Interviewer: The target is a cyanobacterial 2'-5' RNA ligase family protein: MEKFIVYACPVGELNSQLELYFEISEIECGKNAAHKYMPHCTLTGFFEDELTSIPIYIKALNQALLKFTNPEISVLNITFKPEWHGLELYSPMLKQLVIDFAKTAKSPTRNQDLRLKNWLHLSLAYEFPAKQQEQLKKIAKQTINHRASVTWELRFYQRHSDASWTCHQSWELSG

The starting minibinder is: MFDRLGLSPEEIEIARRAMEELREAYGWSDEEILDLMADVFAVIRRKGWEAPIDDFDHDEQAVIRKLQRIRRELR

Structure prediction before any mutation:
Amino acid sequence: MEKFIVYACPVGELNSQLELYFEISEIECGKNAAHKYMPHCTLTGFFEDELTSIPIYIKALNQALLKFTNPEISVLNITFKPEWHGLELYSPMLKQLVIDFAKTAKSPTRNQDLRLKNWLHLSLAYEFPAKQQEQLKKIAKQTINHRASVTWELRFYQRHSDASWTCHQSWELSG
Amino acid sequence: MFDRLGLSPEEIEIARRAMEELREAYGWSDEEILDLMADVFAVIRRKGWEAPIDDFDHDEQAVIRKLQRIRRELR
């Protein structure tokens, strides 16, 4: 059984800033849980299926994108809480796209319902020591303009047991 | 609040305490926390409380870690 997930990932100026944030925060503060991943917004939880099921999911995502042709994703703000720093996002059309995907992604070898995410966000840091809170906030404010230009890609990823990723398909969400 | 999750009385107390911690620590709304808890309990029902942490996505991991710690504290 293979482990799959669907993300929306930023591209462009904001993504360059996010990658710089992750680089500097790792150098100055060490890794936290957010460093395990590329910059992303989670749309589904991990789900398990056979490798041969990949075309079913790609077809379902293609069909959903035909119905929801340009889901806009807004970056609302950057938020700093005691155990979580992140970008809060807003995209009702993307949420509908993911619901449609779940309805059409019928795989005979998947034995679980897809877990769809209702709160859209991009995590900068979490599971960090409390003493690092102010330094991580300072780095984020120095490197990230949450209003920077951005486009988004929908990505169908496989997560391997060695913690590596394979992107089986990506789609640009807005041009 | 947790009635639609099908939780036992012990699980309701664990979830209630975890919700308070998540609200303070992450600033998540009650609705956001309940949605994540539903996702996390779906994994727990399928694989048990000892499901590998890597079966959870990173938001679900924040929830399951608090649930597991509180569960240990209450037992």

Designer: All structures and binding changes here are computed predictions, not measurements.

Interviewer: The first step swaps binder His58 to Ser and Arg65 to Lys. What do the old residues touch?

Designer: On the target, His58 lies against Tyr37, His40 and Tyr126, hydrogen-bonding to His40, while Arg65 pairs with Glu127. The predicted effect is positive, so this becomes the parent. Ser58 keeps only Tyr37, and Lys65 preserves the salt bridge. The contacts don't explain the gain.

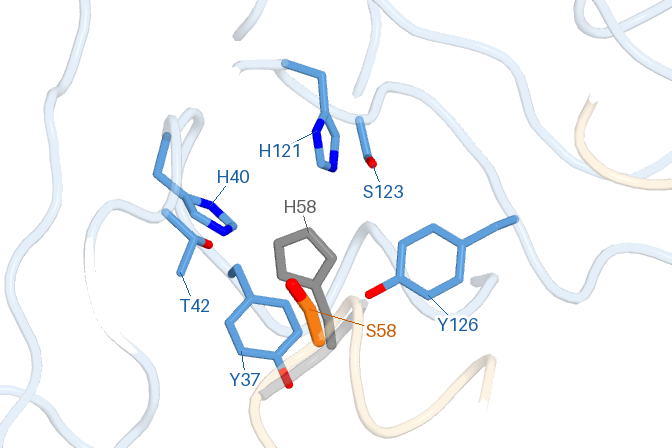
His58 to Ser near target Tyr37, His40 and Tyr126, with the old side chain gray, the new orange and target residues blue. The close-ups each come from a single predicted structure, whose polar contacts are dashed; only those that persist from model to model count as bonds in the text.

Interviewer: What about Glu24 to Lys, Ala25 to Ser and Asp54 to Thr?

Designer: Glu24 grazes target Pro82, Ala25 bonds backbone to backbone with target Glu83, and Asp54's backbone bonds to target Lys3. The variant is predicted to bind worse. Contacts change little, though removing two acids may weaken attraction to the target's basic residues.

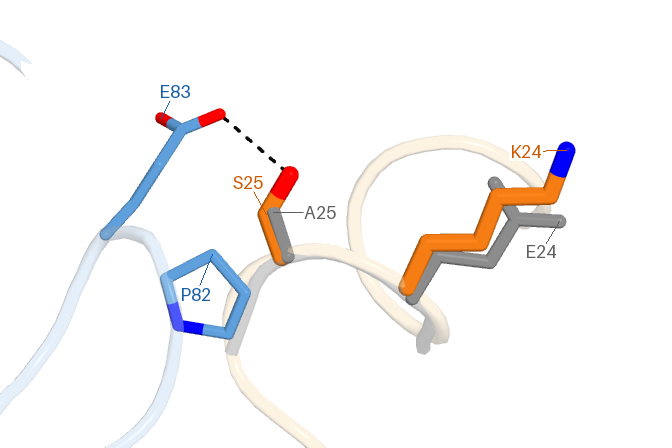
Ala25 to Ser and Glu24 to Lys beside target Pro82 and Glu83.

Interviewer: And Asp39 to Gly, Arg46 to Tyr and Glu60 to Lys?

Designer: Asp39 and Glu60 both engage target Arg115 and Lys117; Arg46 reaches target Glu48 and Gln112. This is predicted to be very damaging. No reliable binding arrangement emerges, plausibly because Lys60 brings positive charge to an already positive patch.

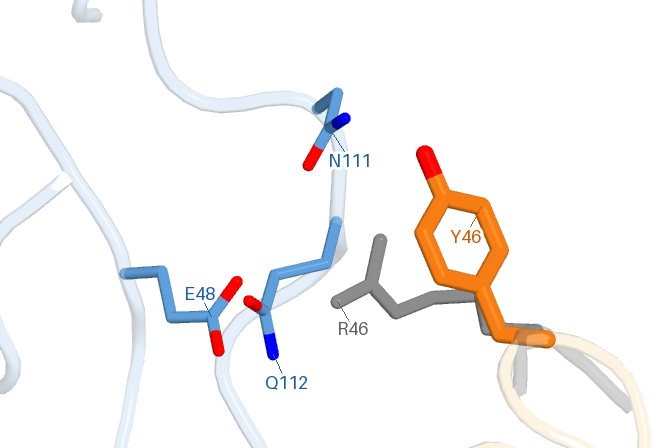
Arg46 to Tyr, laid onto the parent's pose, near target Glu48, Asn111 and Gln112.

Interviewer: Next are Val43 to Trp and Lys47 to Arg.

Designer: Val43 rests on target Arg115, and Lys47 pairs with target Glu48. The predicted effect is strongly negative. Trp43 finds no stable partner, Arg47 only brushes Glu48, and two neighboring salt bridges disappear. The bulkier pair may fit poorly.

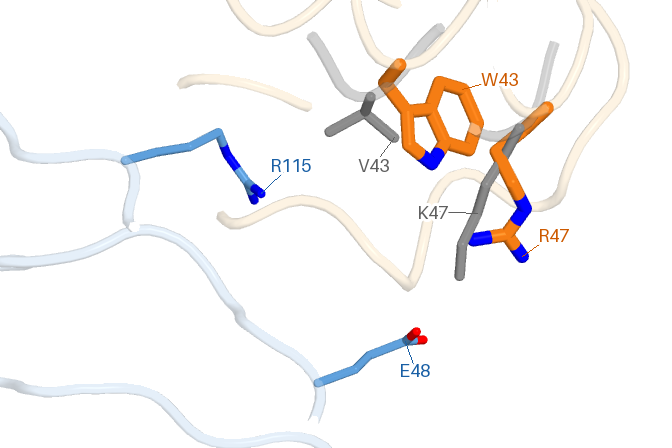
Val43 to Trp and Lys47 to Arg by target Glu48 and Arg115.

Interviewer: How about Tyr26 to His with Glu32 to Lys?

Designer: Tyr26 nestles against target Glu83, Trp84 and Tyr126, and Glu32 hydrogen-bonds to target Trp119. Predicted binding is much worse. The smaller His26 misses Tyr126, and Lys32 touches Trp119 but cannot accept its hydrogen bond. Either swap could be responsible.

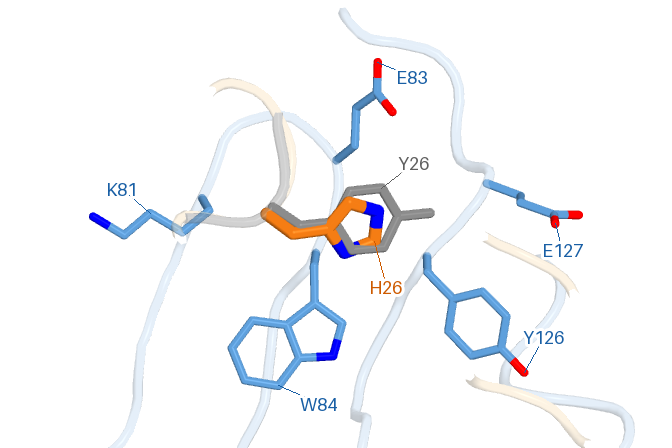
Tyr26 to His among target Glu83, Trp84 and Tyr126.

Interviewer: Suppose Glu32 to Lys comes with Gly27 to Ser and Phe56 to Glu?

Designer: Besides Glu32's bond to Trp119, there are only glancing contacts: Gly27 with target Lys81, and Phe56 with target Phe46. The predicted effect is severely negative. The binder has no dependable placement, so contacts offer no explanation, although Lys32 recurs as a suspect.

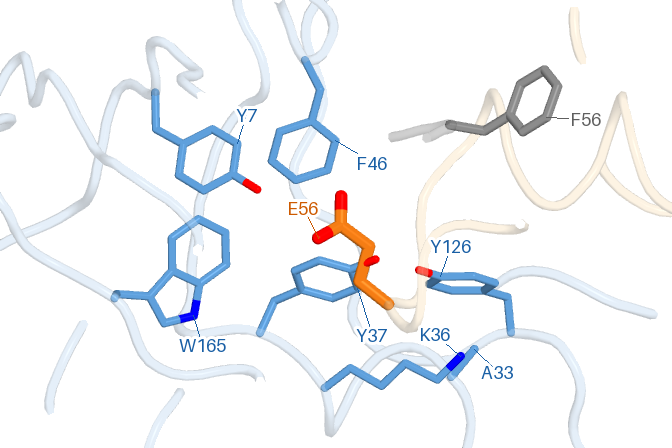
Phe56 to Glu, laid onto the parent's pose, near target Lys36, Tyr37 and Phe46.

Interviewer: What of Ala25 to Asn, Glu32 to Val and Ser58 to Phe?

Designer: These sit against target Glu83, Trp119 and Tyr37, respectively. The combination is predicted to be tolerated, with no real gain, so the parent stays. Asn25 adds a bond to Glu83, and Phe58 meets target Trp84, His121 and Tyr126. That may offset losing the bond to Trp119 and some contacts elsewhere.

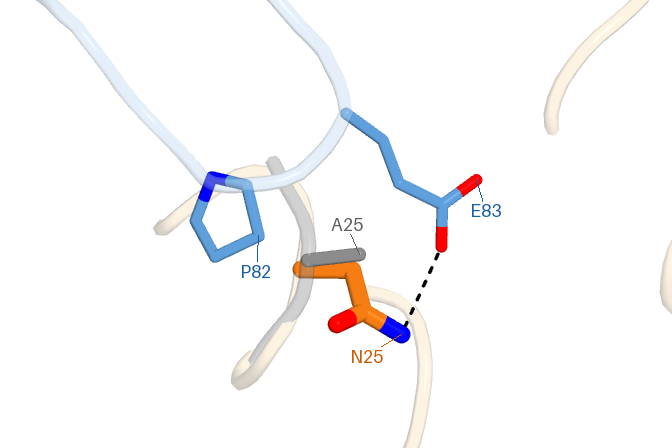
Ala25 to Asn beside target Pro82 and Glu83.

Interviewer: Then Lys47 to Arg with Asp57 to Glu?

Designer: Lys47 pairs with target Glu48; Asp57 lies on target Gly45 and Phe46 and pairs with Lys117. Although both charges are conserved, the design is predicted to bind far worse. Both salt bridges survive and Glu57 reaches target Thr42, but binder Val43 loses Arg115 and binder Arg46 loses Glu48. Longer side chains may nudge that helix away.

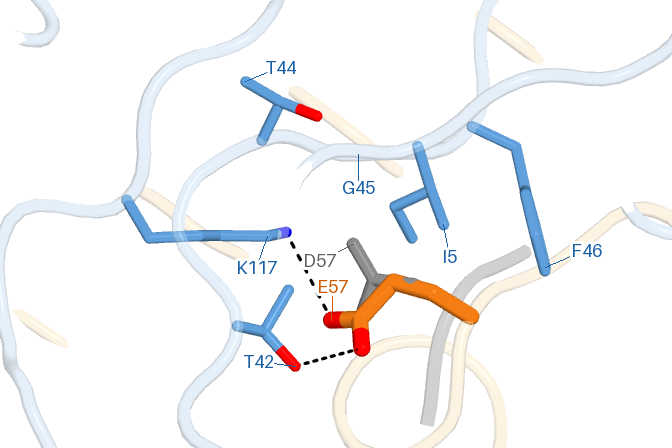
Asp57 to Glu near target Thr42, Phe46 and Lys117.

Interviewer: And Ala25 to Lys, Asp39 to Ile and Phe56 to Glu?

Designer: Ala25 holds target Glu83, Asp39 engages target Arg115 and Lys117, and Phe56 skims target Phe46. Together the swaps are predicted to be highly damaging. The binder docks differently, with Lys25 and Ile39 disengaged. Glu56 pairs with target Lys36 and Arg159, which apparently cannot compensate.

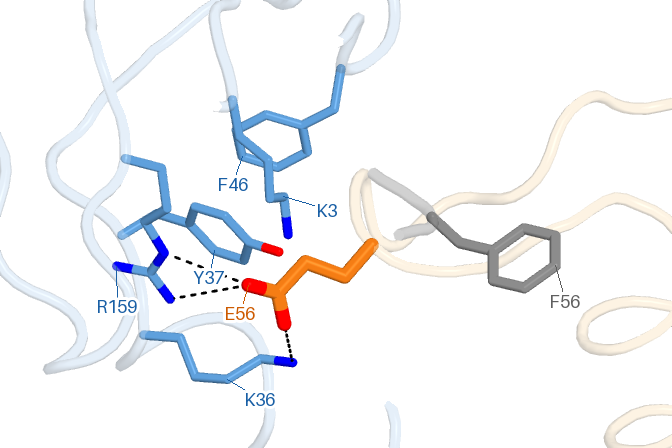
Phe56 to Glu with target Lys36, Phe46 and Arg159.

Interviewer: What happens with Glu60 to Gln and Ala62 to Gly?

Designer: Glu60 bridges target Arg115 and Lys117, while Ala62 hardly reaches target Glu127. The predicted effect is negative. Neutral Gln60 loses both salt bridges, probably the main cost, though other binder acids partly step in. Glycine may also loosen the third helix.

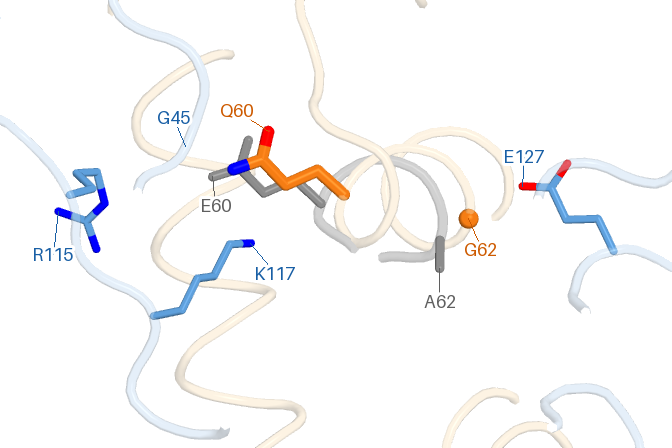
Glu60 to Gln and Ala62 to Gly near target Arg115, Lys117 and Glu127.

Interviewer: Next, Glu32 to Leu and Asp54 to Tyr.

Designer: Glu32 bonds to target Trp119, and Asp54's backbone to target Lys3. This pair is predicted to bind worse. Leu32 still touches Trp119, but Tyr54 leaves Lys3 for target Arg159. Both hydrogen bonds go, and either loss could matter.

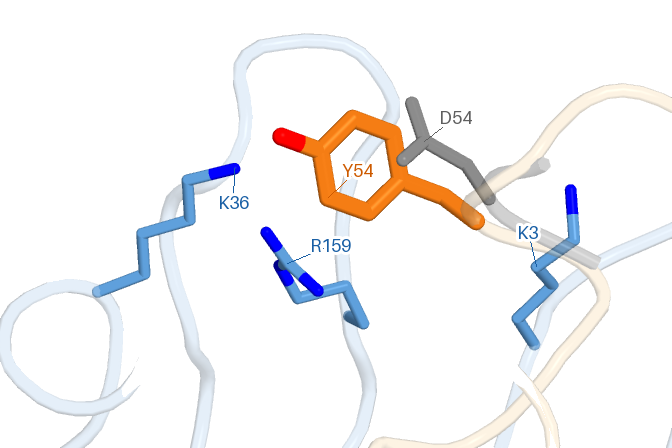
Asp54 to Tyr near target Lys3, Lys36 and Arg159.

Interviewer: And Glu32 to Leu with Arg46 to Asn?

Designer: Glu32 again starts on target Trp119, and Arg46 on target Glu48 and Gln112. Predicted binding is essentially unchanged, and the parent stays. Leu32 keeps its packing, and Asn46 bonds to Gln112 without pairing with Glu48. Neither charge seems essential, which casts suspicion on Tyr54 in the previous step.

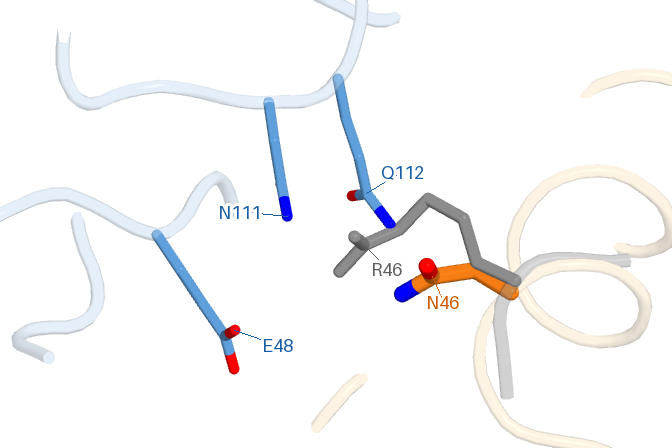
Arg46 to Asn by target Glu48, Asn111 and Gln112.

Interviewer: What about Asp35 to Glu, Asp39 to Gln and Arg46 to Gln?

Designer: Asp35 bonds to target Asn118, Asp39 engages target Arg115 and Lys117, and Arg46 meets target Glu48 and Gln112. The trio is predicted to be advantageous and becomes the parent. Glu35 adds a bond to Asn118's backbone, Gln39 bonds to Lys117 and the backbone of target Leu116, and Gln46 bonds to target Asn111 and Gln112. Long polar side chains seem to suit this loop's exposed bonding groups, though no swap is isolated.

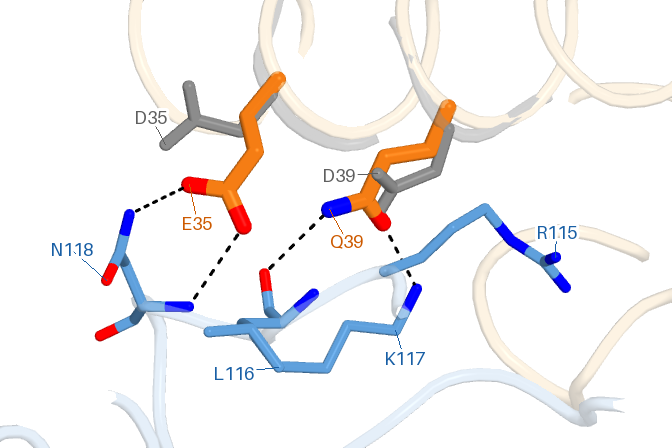
Asp39 to Gln and Asp35 to Glu along target Arg115, Leu116, Lys117 and Asn118.

Interviewer: From there, Tyr26 to Trp and Glu60 to Asn?

Designer: Tyr26 lies against target Glu83 and Trp84, and Glu60 bridges target Arg115 and Lys117. The predicted effect is sharply negative. Trp26 adds target Tyr126, but Asn60 loses both bridges and scarcely reaches Lys117. As with the earlier replacements at 60, the missing negative charge is a likely cause.

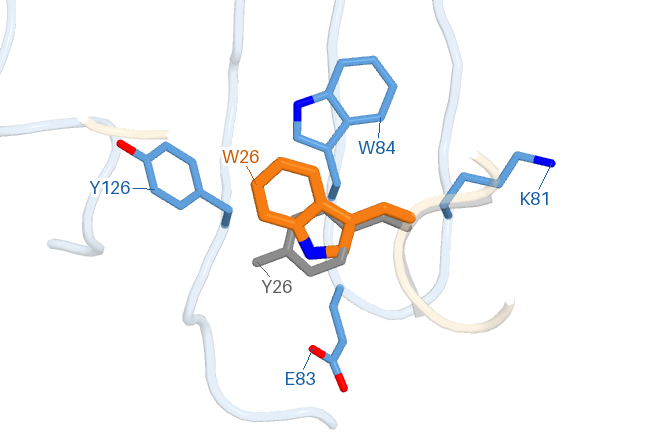
Tyr26 to Trp beside target Glu83, Trp84 and Tyr126.

Interviewer: How do Ala25 to Gly and Ala62 to Pro fare?

Designer: Ala25 touches target Glu83 and bonds to its backbone; Ala62 has no consistent partner. The variant is predicted to bind better and becomes the parent. Gly25 keeps the backbone bond, and Pro62 settles on target Tyr126. Binder Trp28 also gains target Trp84, and binder Ser58 bonds to target His40. Proline against an aromatic ring may help, as may a closer overall fit.

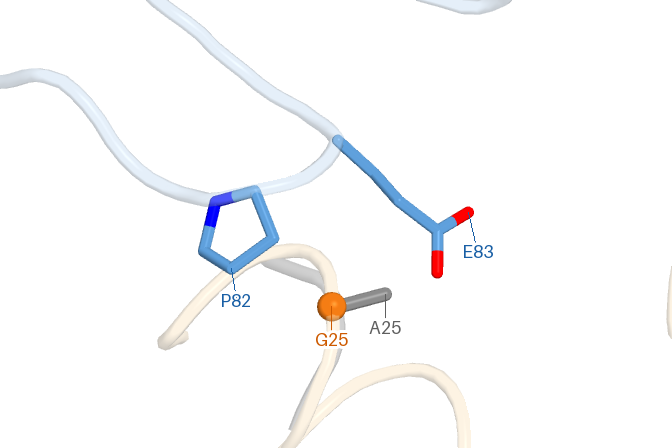
Ala25 to Gly next to target Pro82 and Glu83.

Interviewer: And Glu24 to Ser with Asp57 to His?

Designer: Glu24 just brushes target Pro82; Asp57 sits on target Thr42, Gly45 and Phe46 and pairs with Lys117. This is predicted to be very damaging. His57 gains partners, including target Ile5, Tyr7 and His40, but loses the salt bridge, and the new Trp28 and Ser58 contacts vanish. As with Glu57, a larger residue probably disturbs the fit.

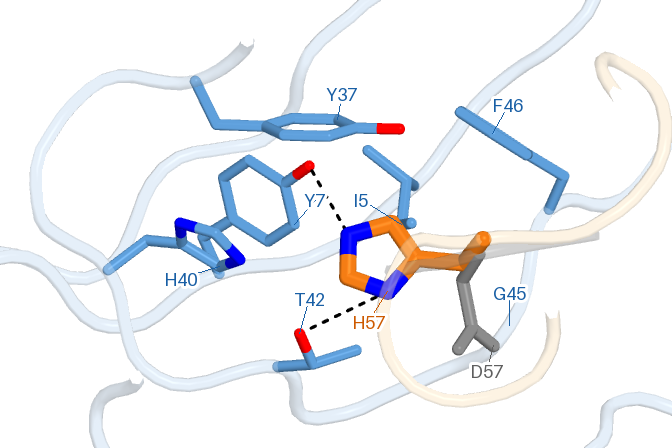
Asp57 to His among target Ile5, Tyr7, His40, Thr42 and Phe46.

Interviewer: Which design comes out best?

Designer: It carries Gly25, Glu35, Gln39, Gln46, Ser58, Pro62 and Lys65, and is predicted to bind far better than the start: MFDRLGLSPEEIEIARRAMEELREGYGWSDEEILELMAQVFAVIRQKGWEAPIDDFDSDEQPVIKKLQRIRRELR

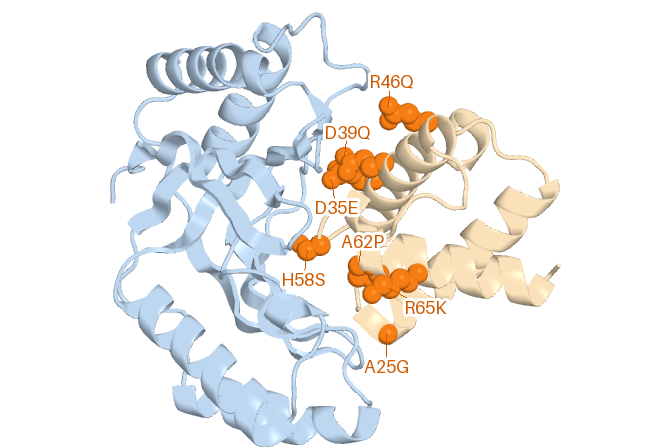
The final complex, with the target pale blue, the binder pale orange and changed side chains as orange spheres.

Interviewer: So what does this target want from a binder?

Designer: The predictions favor acids facing the target's basic patch: a short Asp57 by Lys117, and Glu60 bridging Arg115 and Lys117. Along the target loop from Asn111 to Asn118, they favor long hydrogen-bonding side chains at binder positions 35, 39 and 46. Binder Tyr26, Trp28 and Pro62 cover the target's aromatic Trp84, Trp119 and Tyr126, while position 25 supplies a backbone bond to target Glu83.

The favored design also keeps Val43 on target Arg115, and Lys47 and Asp54 beside target Glu48 and Lys3. Binder positions 32 and 58 appear more forgiving. Since swaps come in groups, individual blame is uncertain, but the predictions argue against removing the charge at 60, enlarging 43, 47 or 57, and placing lysine at 32 or glutamate at 56.